Student: Which surface does this minibinder cover? The target is a (2Fe-2S) ferredoxin domain-containing protein from the Terrabacteria group.

Target sequence: METTIHSLPPGVATKRRVLAQVVVCSGCCCGRTDKGRPAIPLDWLKRTWKEKRLLKHVQLTISGCLGPCDIVNVVSIVTKHGDRWFGGITTEEPFTWLVEWAEATAALGEPDDLPAGLLPYEFQRFAE

Starting binder: GKSFKELFKEFRKEFRELREKYKKDALIIDLIKANMIRLYIYYREKPLKEIKEFLKKAEKEFKKEIKKIKDKELRERLERMFEVIKKKVQ

Backbone model:
């Protein structure tokens, strides 16, 4: 496989392939308890992800603002099947479900079915 | 026999069916599934003594959670899956 500064060959793959990526919005509005917004347990989430050795199977990314500031807090789950978006997360339980989902995904070797508890939080990110 | 990975791919289909059929129990079905996944992870990574201790704890938690389910068919299907996992761990 050969790459150049101007383009990548079709079908090139990173050596850092993962089964999924969990993107947690933090900043702007998400996690801003100083602005009266619900907390995100970021330190627990990062520590837990590391302790369970999930990163080589499921990437955890703490991003800046993802945009949907009207329905904080926001998480996106990205797999080979596309991206799914979840908002209005105001409690800690959904982050526990994300850890459990990542564990199952890693154990199965492919993206698992999303936690049932997350499905009511799903929203349409993109215009039709 | 089947590997743990192959076994859990089959169980994934069963969990999916159970969640769709027993929607009001979906959260407890997911909890039971997560605990079975943790038992597999422990089996893969830990010495035999620790696996046996964890299995005892996992069985106690499973029995506690299964009692919260009213539907007999759901309980029996989850119990059969747990017994398969238990057997594989031993």

Tutor: It covers a target helix bearing acidic E100 and E103 and nonpolar A104, A107 and L108, then follows an acidic loop through E110, D112 and D113 to A116. The binder meets this surface with its first two helices. It has 90 residues, so any higher number belongs to the target. All structures and binding effects here are computed, not measured. Each mutant is made from and compared with the best design so far, the template.

Student: What would you expect K9L with R12K, in binder helix 1, to do to binding?

Tutor: The pair is predicted to strengthen it. K9 only grazes the target's L108 and E110, whereas L9 rests against both. K12 keeps the arginine's salt bridge to E110 and hydrogen bond to the P111 backbone, but it stops packing against E110 and now leans on D112 without a salt bridge. Leucine plausibly suits nonpolar L108 better than lysine does, though neither edit can be credited alone. Both enter the template.

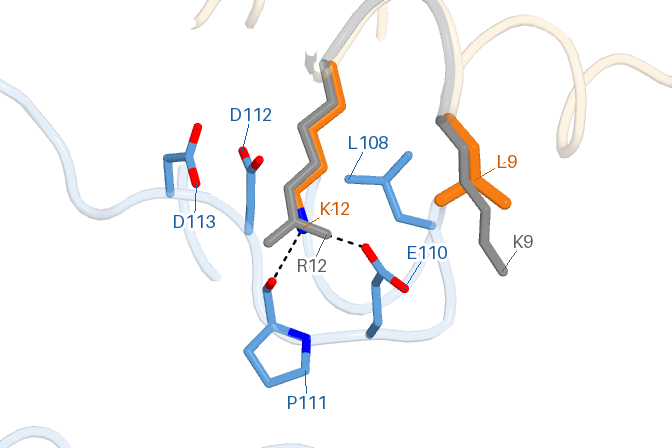
K9L and R12K near target L108, E110, P111, D112 and D113, with old side chains gray, new ones orange and target residues blue. Here and below, any dashes link polar atoms that lie close in one sampled model; some don't hold up in repeat predictions, and the text doesn't count them.

Student: Rate R44K in helix 2: helps, hurts, or neutral?

Tutor: Neutral, by prediction. R44 just brushes target A107, and lysine makes no lasting contact, so there seems little to lose. The template keeps R44.

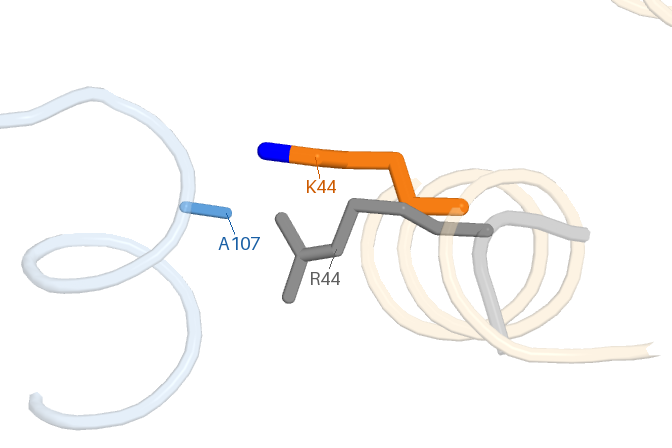
R44K beside target A107.

Student: Does K5M, in helix 1, reduce binding?

Tutor: Yes, predicted binding falls sharply. K5 lightly touches target A107 and L108, while methionine only skims A107. The binder's L9 also loses its packing against L108 and E110, as does K12 against D112. This suggests that a small change at the edge can unsettle contacts along the helix. K5 stays.

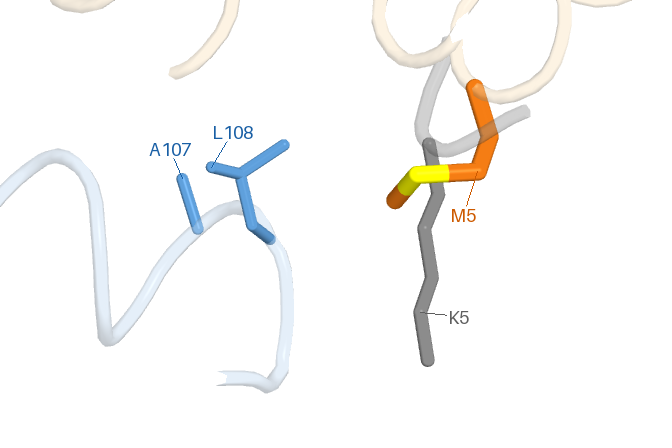
K5M beside target A107 and L108.

Student: What's the binding outcome of F15Y with M81A?

Tutor: A large predicted reduction, and the mutant cannot be placed reliably on the target. Neither F15 in binder helix 1 nor M81 in helix 4 has a steady target contact in the template. An added hydroxyl or a much shorter side chain might disturb the binder's own packing, but the effects cannot be separated. Neither edit is kept.

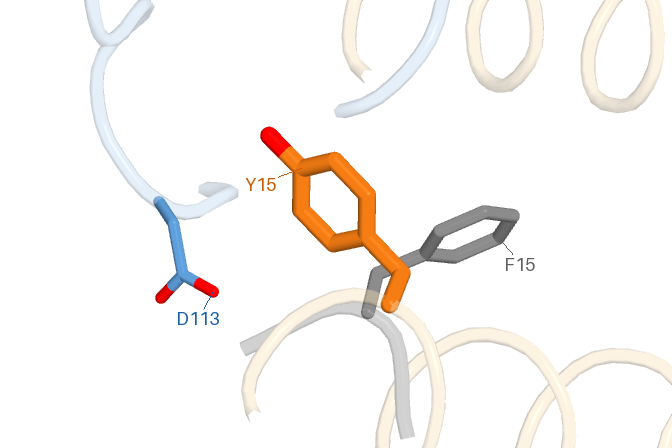
F15Y near target D113.

Student: What would you expect from F8L in helix 1, if anything?

Tutor: Stronger binding is expected. Both side chains only graze target L108, but the binder's K5 and I37 now settle against that residue. The smaller leucine may let its neighbours fit more closely. F8L joins K9L and R12K in the template.

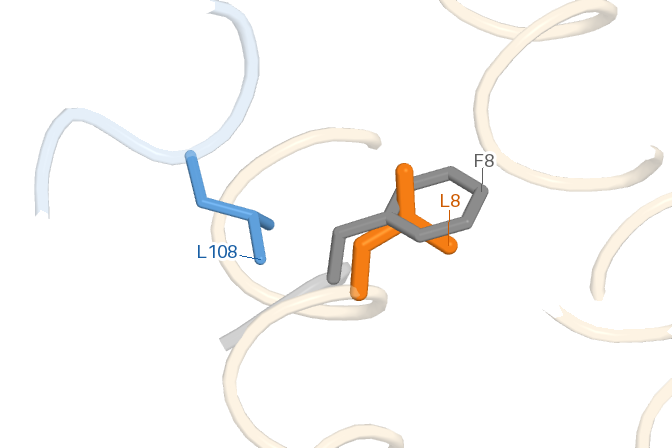
F8L beside target L108.

Student: How would you rate R38K in helix 2?

Tutor: Computed to be neutral. R38 forms salt bridges with target E100 and E103, which lysine scarcely reaches. Arginine also lies near the target's positive K52, so relief from that repulsion may offset the loss. The template keeps R38.

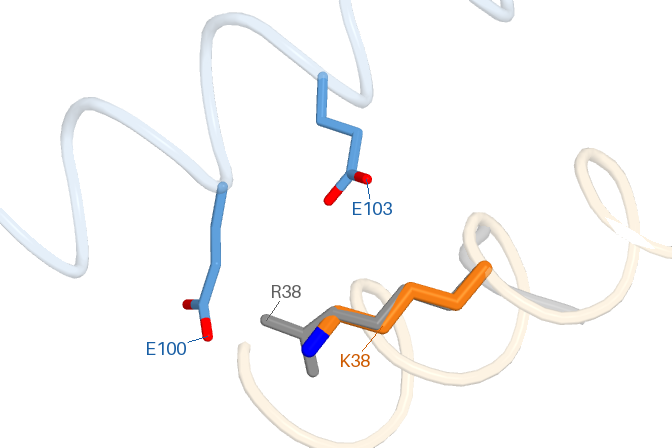
R38K beside target E100 and E103.

Student: Does N35G, also in helix 2, reduce binding?

Tutor: No, predicted binding holds. Neither residue has a lasting contact with the target. Glycine often destabilizes helices, but no cost is apparent here. Without a gain, the edit is left out.

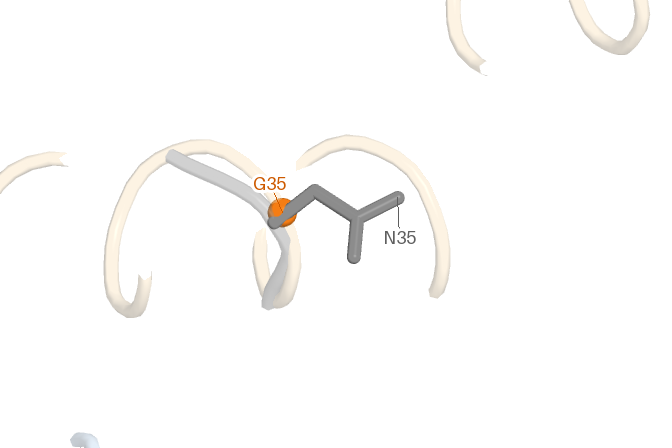
N35G, with no target residue close enough to draw.

Student: What's the outcome of R19L with Y40T?

Tutor: A steep drop in predicted binding, with no dependable bound arrangement. In the template, R19 in helix 1 hydrogen-bonds to the backbone of target L114 and lies against A116, while Y40 in helix 2 rests on A107. Leucine's side chain cannot make that bond, and threonine has much less reach than tyrosine. Either loss could matter, and both edits are dropped.

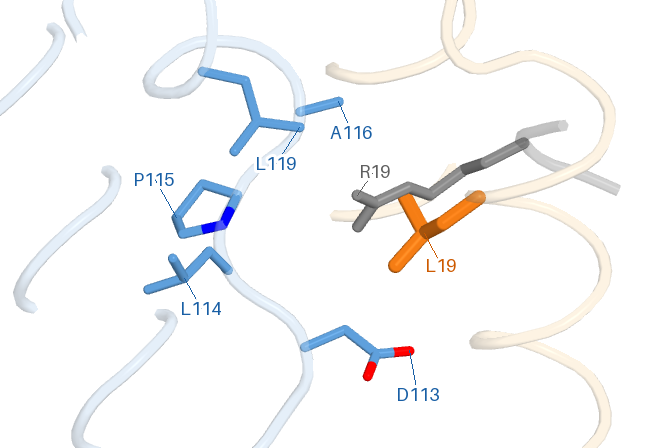
R19L laid onto the template's pose, near target D113, L114, P115, A116 and L119.

Student: What would you expect I37L, in helix 2, to do?

Tutor: It is predicted to weaken binding greatly. I37 sits against target A104 and L108. Leucine keeps only A104, and the binder's K5 also loses its packing with L108, although K12 gains some. The two side chains are the same size but branch at different carbons, so shape appears to matter on this patch. I37 stays.

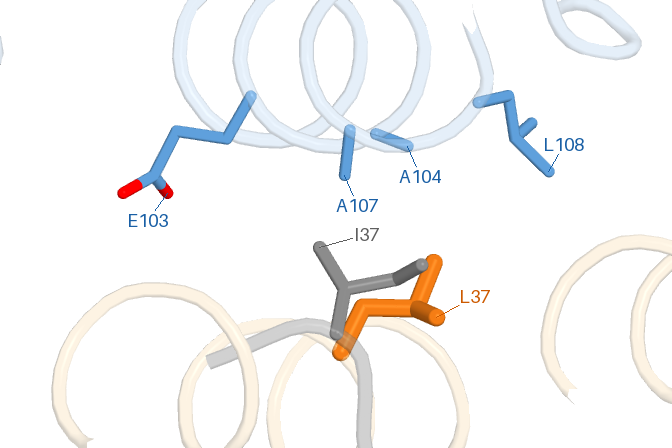
I37L among target E103, A104, A107 and L108.

Student: Rate L9M with R44P: helps, hurts, or neutral?

Tutor: Hurts badly, in the prediction. M9 retains the contacts with target L108 and E110, while P44 loses a faint touch on A107. Elsewhere in the binder, L8 gains packing against A107 and L108, K12 shifts its packing from D112 to L108, and I37 comes off L108. Proline may distort helix 2, but the methionine cannot be cleared of blame. Neither is kept.

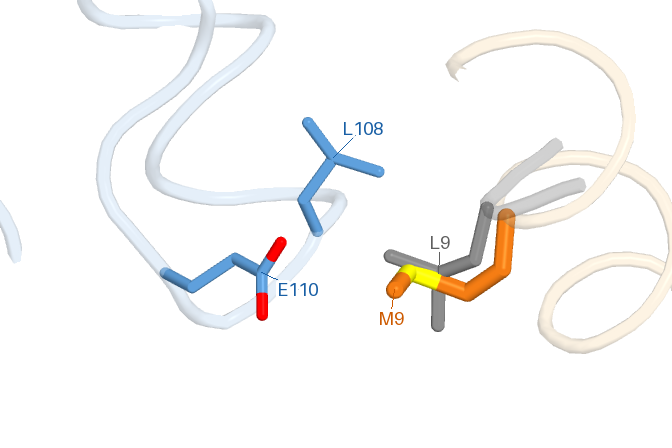
L9M beside target L108 and E110.

Student: Does R19K with L27K reduce binding?

Tutor: No, modelled binding holds. K19 loses the hydrogen bond to the target's L114 backbone and only skims D113, L114 and A116. In helix 2, L27 barely reaches target W97 and G117, whereas K27 lies against W97. Lysine's long chain can sit well on an aromatic ring, so a gain may balance a loss. The template is unchanged.

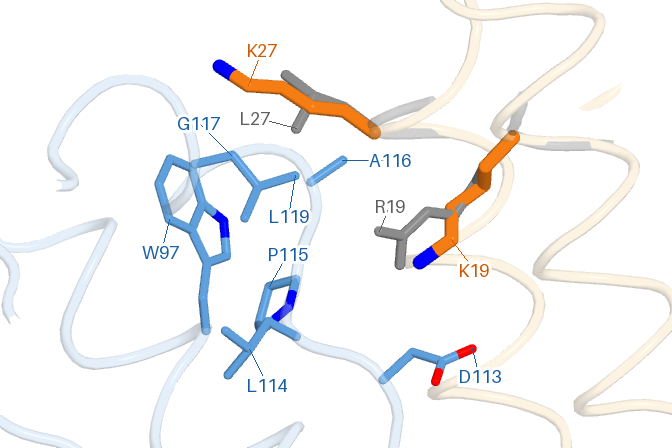
R19K and L27K near target W97, D113, L114, A116 and G117.

Student: What's the binding outcome of E20K in helix 1?

Tutor: No meaningful shift is predicted. Extra positive charge might seem suited to an acidic surface, but neither side chain engages the target, which probably explains the indifference. E20 stays.

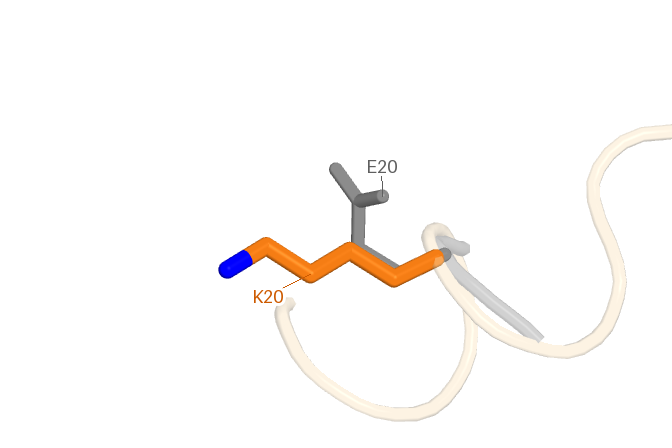
E20K, with no target residue near enough to show.

Student: What would you expect from A34S together with R38K?

Tutor: Predicted binding stays about the same. A34, in helix 2, nestles against target E100, which the more polar serine only brushes. K38 keeps a salt bridge to E100 but not E103, and the binder's I41 gains packing against E103. As with R38K alone, the full set of arginine's salt bridges looks dispensable. Neither edit is carried forward.

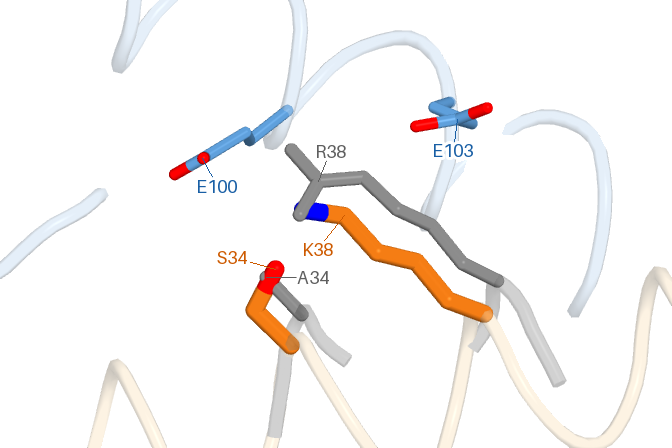
A34S and R38K beside target E100 and E103.

Student: How do you rate R16K with R19F, both in helix 1?

Tutor: The pair is predicted to hurt severely, leaving no trustworthy placement on the target. In the template, R16 lies against target D113 and forms a salt bridge with it. Lysine keeps that positive charge, while phenylalanine removes both R19's charge and its means of bonding to the L114 backbone. Both mutants with a nonpolar residue at 19 fare poorly and the lysine one holds, which hints at a need for a positive or polar side chain, though each carries a second edit. The arginines stay.

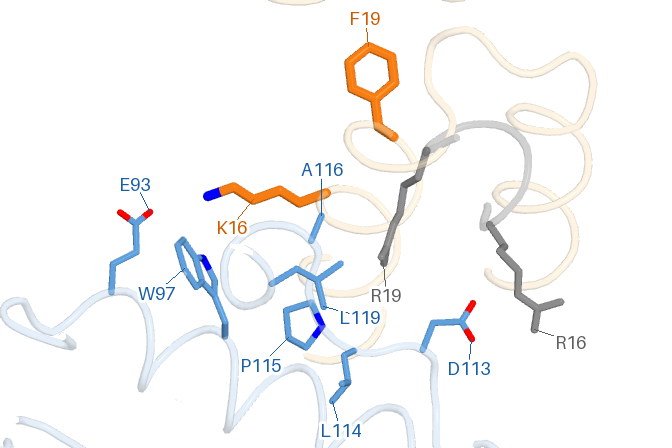
R16K and R19F laid onto the template's pose, near target W97, D113, L114 and A116.

Student: Does E45I, in helix 2, reduce binding?

Tutor: Yes, the computed reduction is large. Neither residue contacts the target steadily, so direct contacts do not explain it. The binder's K5 and I37 lose their packing against target L108 while K12 gains it, suggesting an indirect shift in how the helices sit. E45 stays.

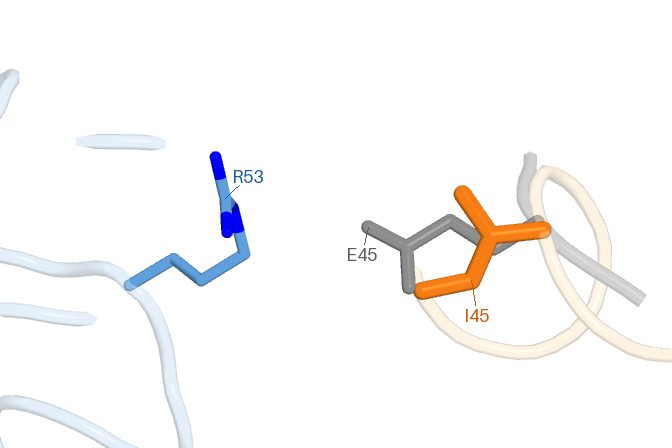
E45I near target R53.

Student: What's the outcome of I37W with R38Y?

Tutor: A large reduction in predicted binding. W37 spans target A104 and L108, like isoleucine, and adds A107. Y38 trades the salt bridges for packing against the target's K52 and E103. The binder's K12 gains L108 and its L27 gains W97, but K5 and L9 lose L108, and binder K46 comes near the like-charged target R53. The bulky rings may force a poorer fit despite the new contacts. Both edits are dropped.

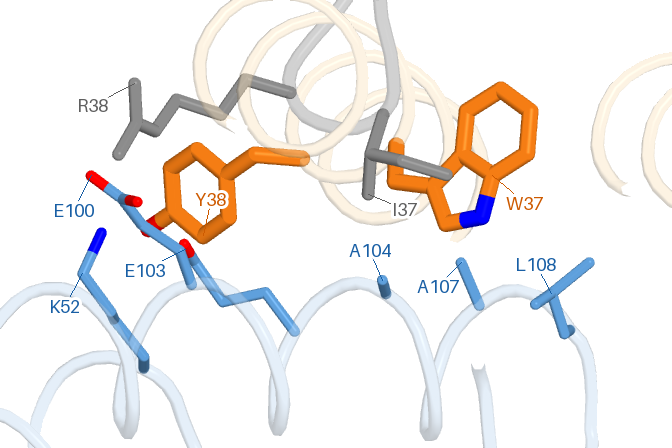
I37W and R38Y among target K52, E100, E103, A104, A107 and L108.

Student: What would you expect K33H, in helix 2, to do?

Tutor: Binding is expected to be far weaker, and no convincing complex emerges. K33 forms the template's only salt bridge to target D112. Histidine is shorter and mostly uncharged at neutral pH, so it probably cannot replace that link to the loop. K33 stays.

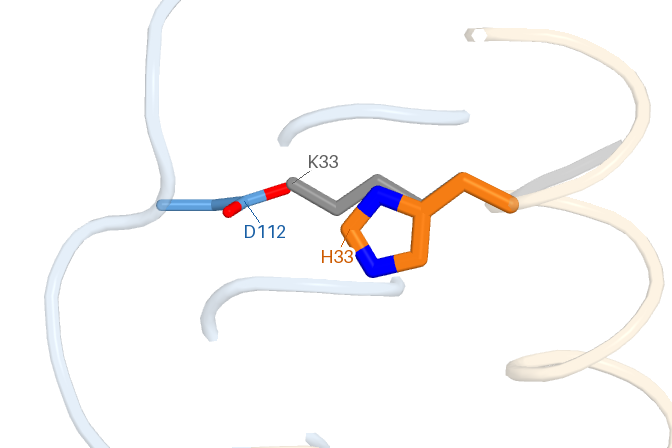
K33H laid onto the template's pose, beside target D112.

Student: Rate F54A in helix 3: helps, hurts, or neutral?

Tutor: Neutral, as modelled. Neither side chain has a steady target contact. The binder's R38 loses its salt bridge to E103 but also moves clear of target K52, which may even out. The template keeps F54.

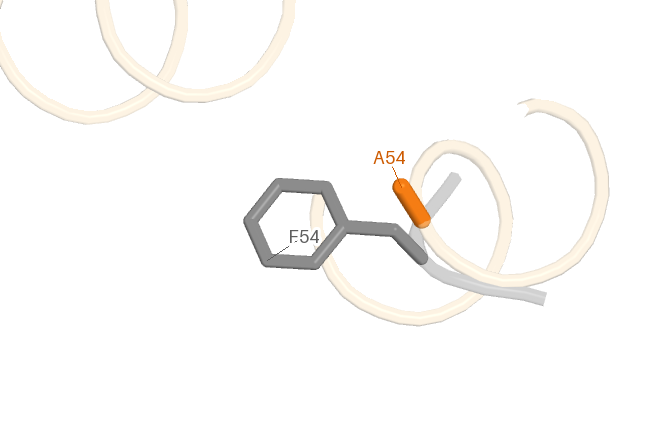
F54A, with no target residue close enough to draw.

Student: Does D30V, in helix 2, reduce binding?

Tutor: Yes, predicted binding drops steeply, and the binder's position becomes uncertain. D30 hydrogen-bonds to the backbone of target A116. Valine's side chain cannot do so and is also a poor helix former, and either could contribute. D30 stays.

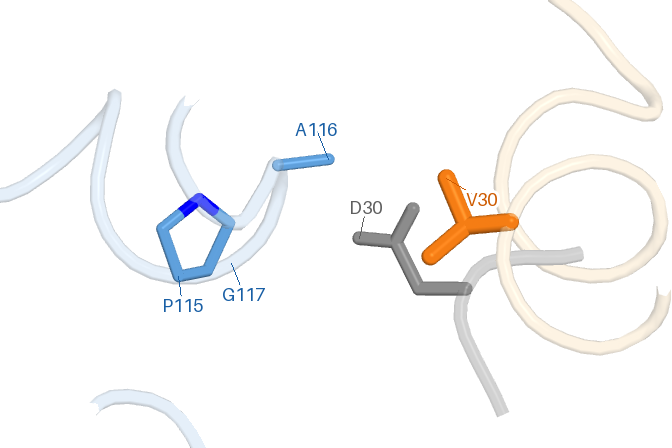
D30V near target P115, A116 and G117.

Student: Which design comes out best overall?

Tutor: The template carrying F8L, K9L and R12K, which is predicted to bind far better than the starting design.

Its sequence: GKSFKELLLEFKKEFRELREKYKKDALIIDLIKANMIRLYIYYREKPLKEIKEFLKKAEKEFKKEIKKIKDKELRERLERMFEVIKKKVQ

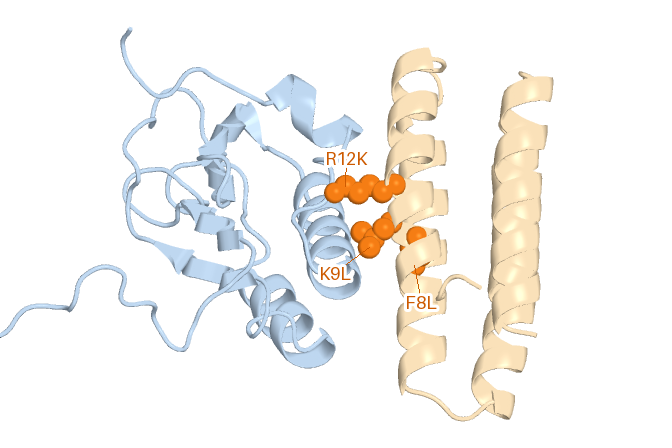
The whole final complex, with the target pale blue, the binder pale orange and the side chains that differ from the start as orange spheres.

Student: What does this target want from a binder?

Tutor: The predictions favor a close nonpolar fit around target A104, A107 and L108. On the binder, that means leucines at 8 and 9, lysine at 5 and isoleucine at 37, with Y40 and I41 covering A107. Along the acidic loop, they favor long positive side chains, with K12 paired to target E110, R16 to D113 and K33 to D112. They also favor hydrogen bonds to the target backbone, from D30 to A116 and, less certainly, from R19 to L114. Position 38 takes arginine or lysine about equally well.

The predictions argue against methionine at 5, valine at 30, histidine at 33 and even leucine at 37. Paired edits also cast doubt on nonpolar residues at 19, large rings at 37 and 38, and proline at 44. Positions away from the interface often tolerate change, but E45I shows that they too can cost predicted binding, apparently by disturbing the fit around target L108.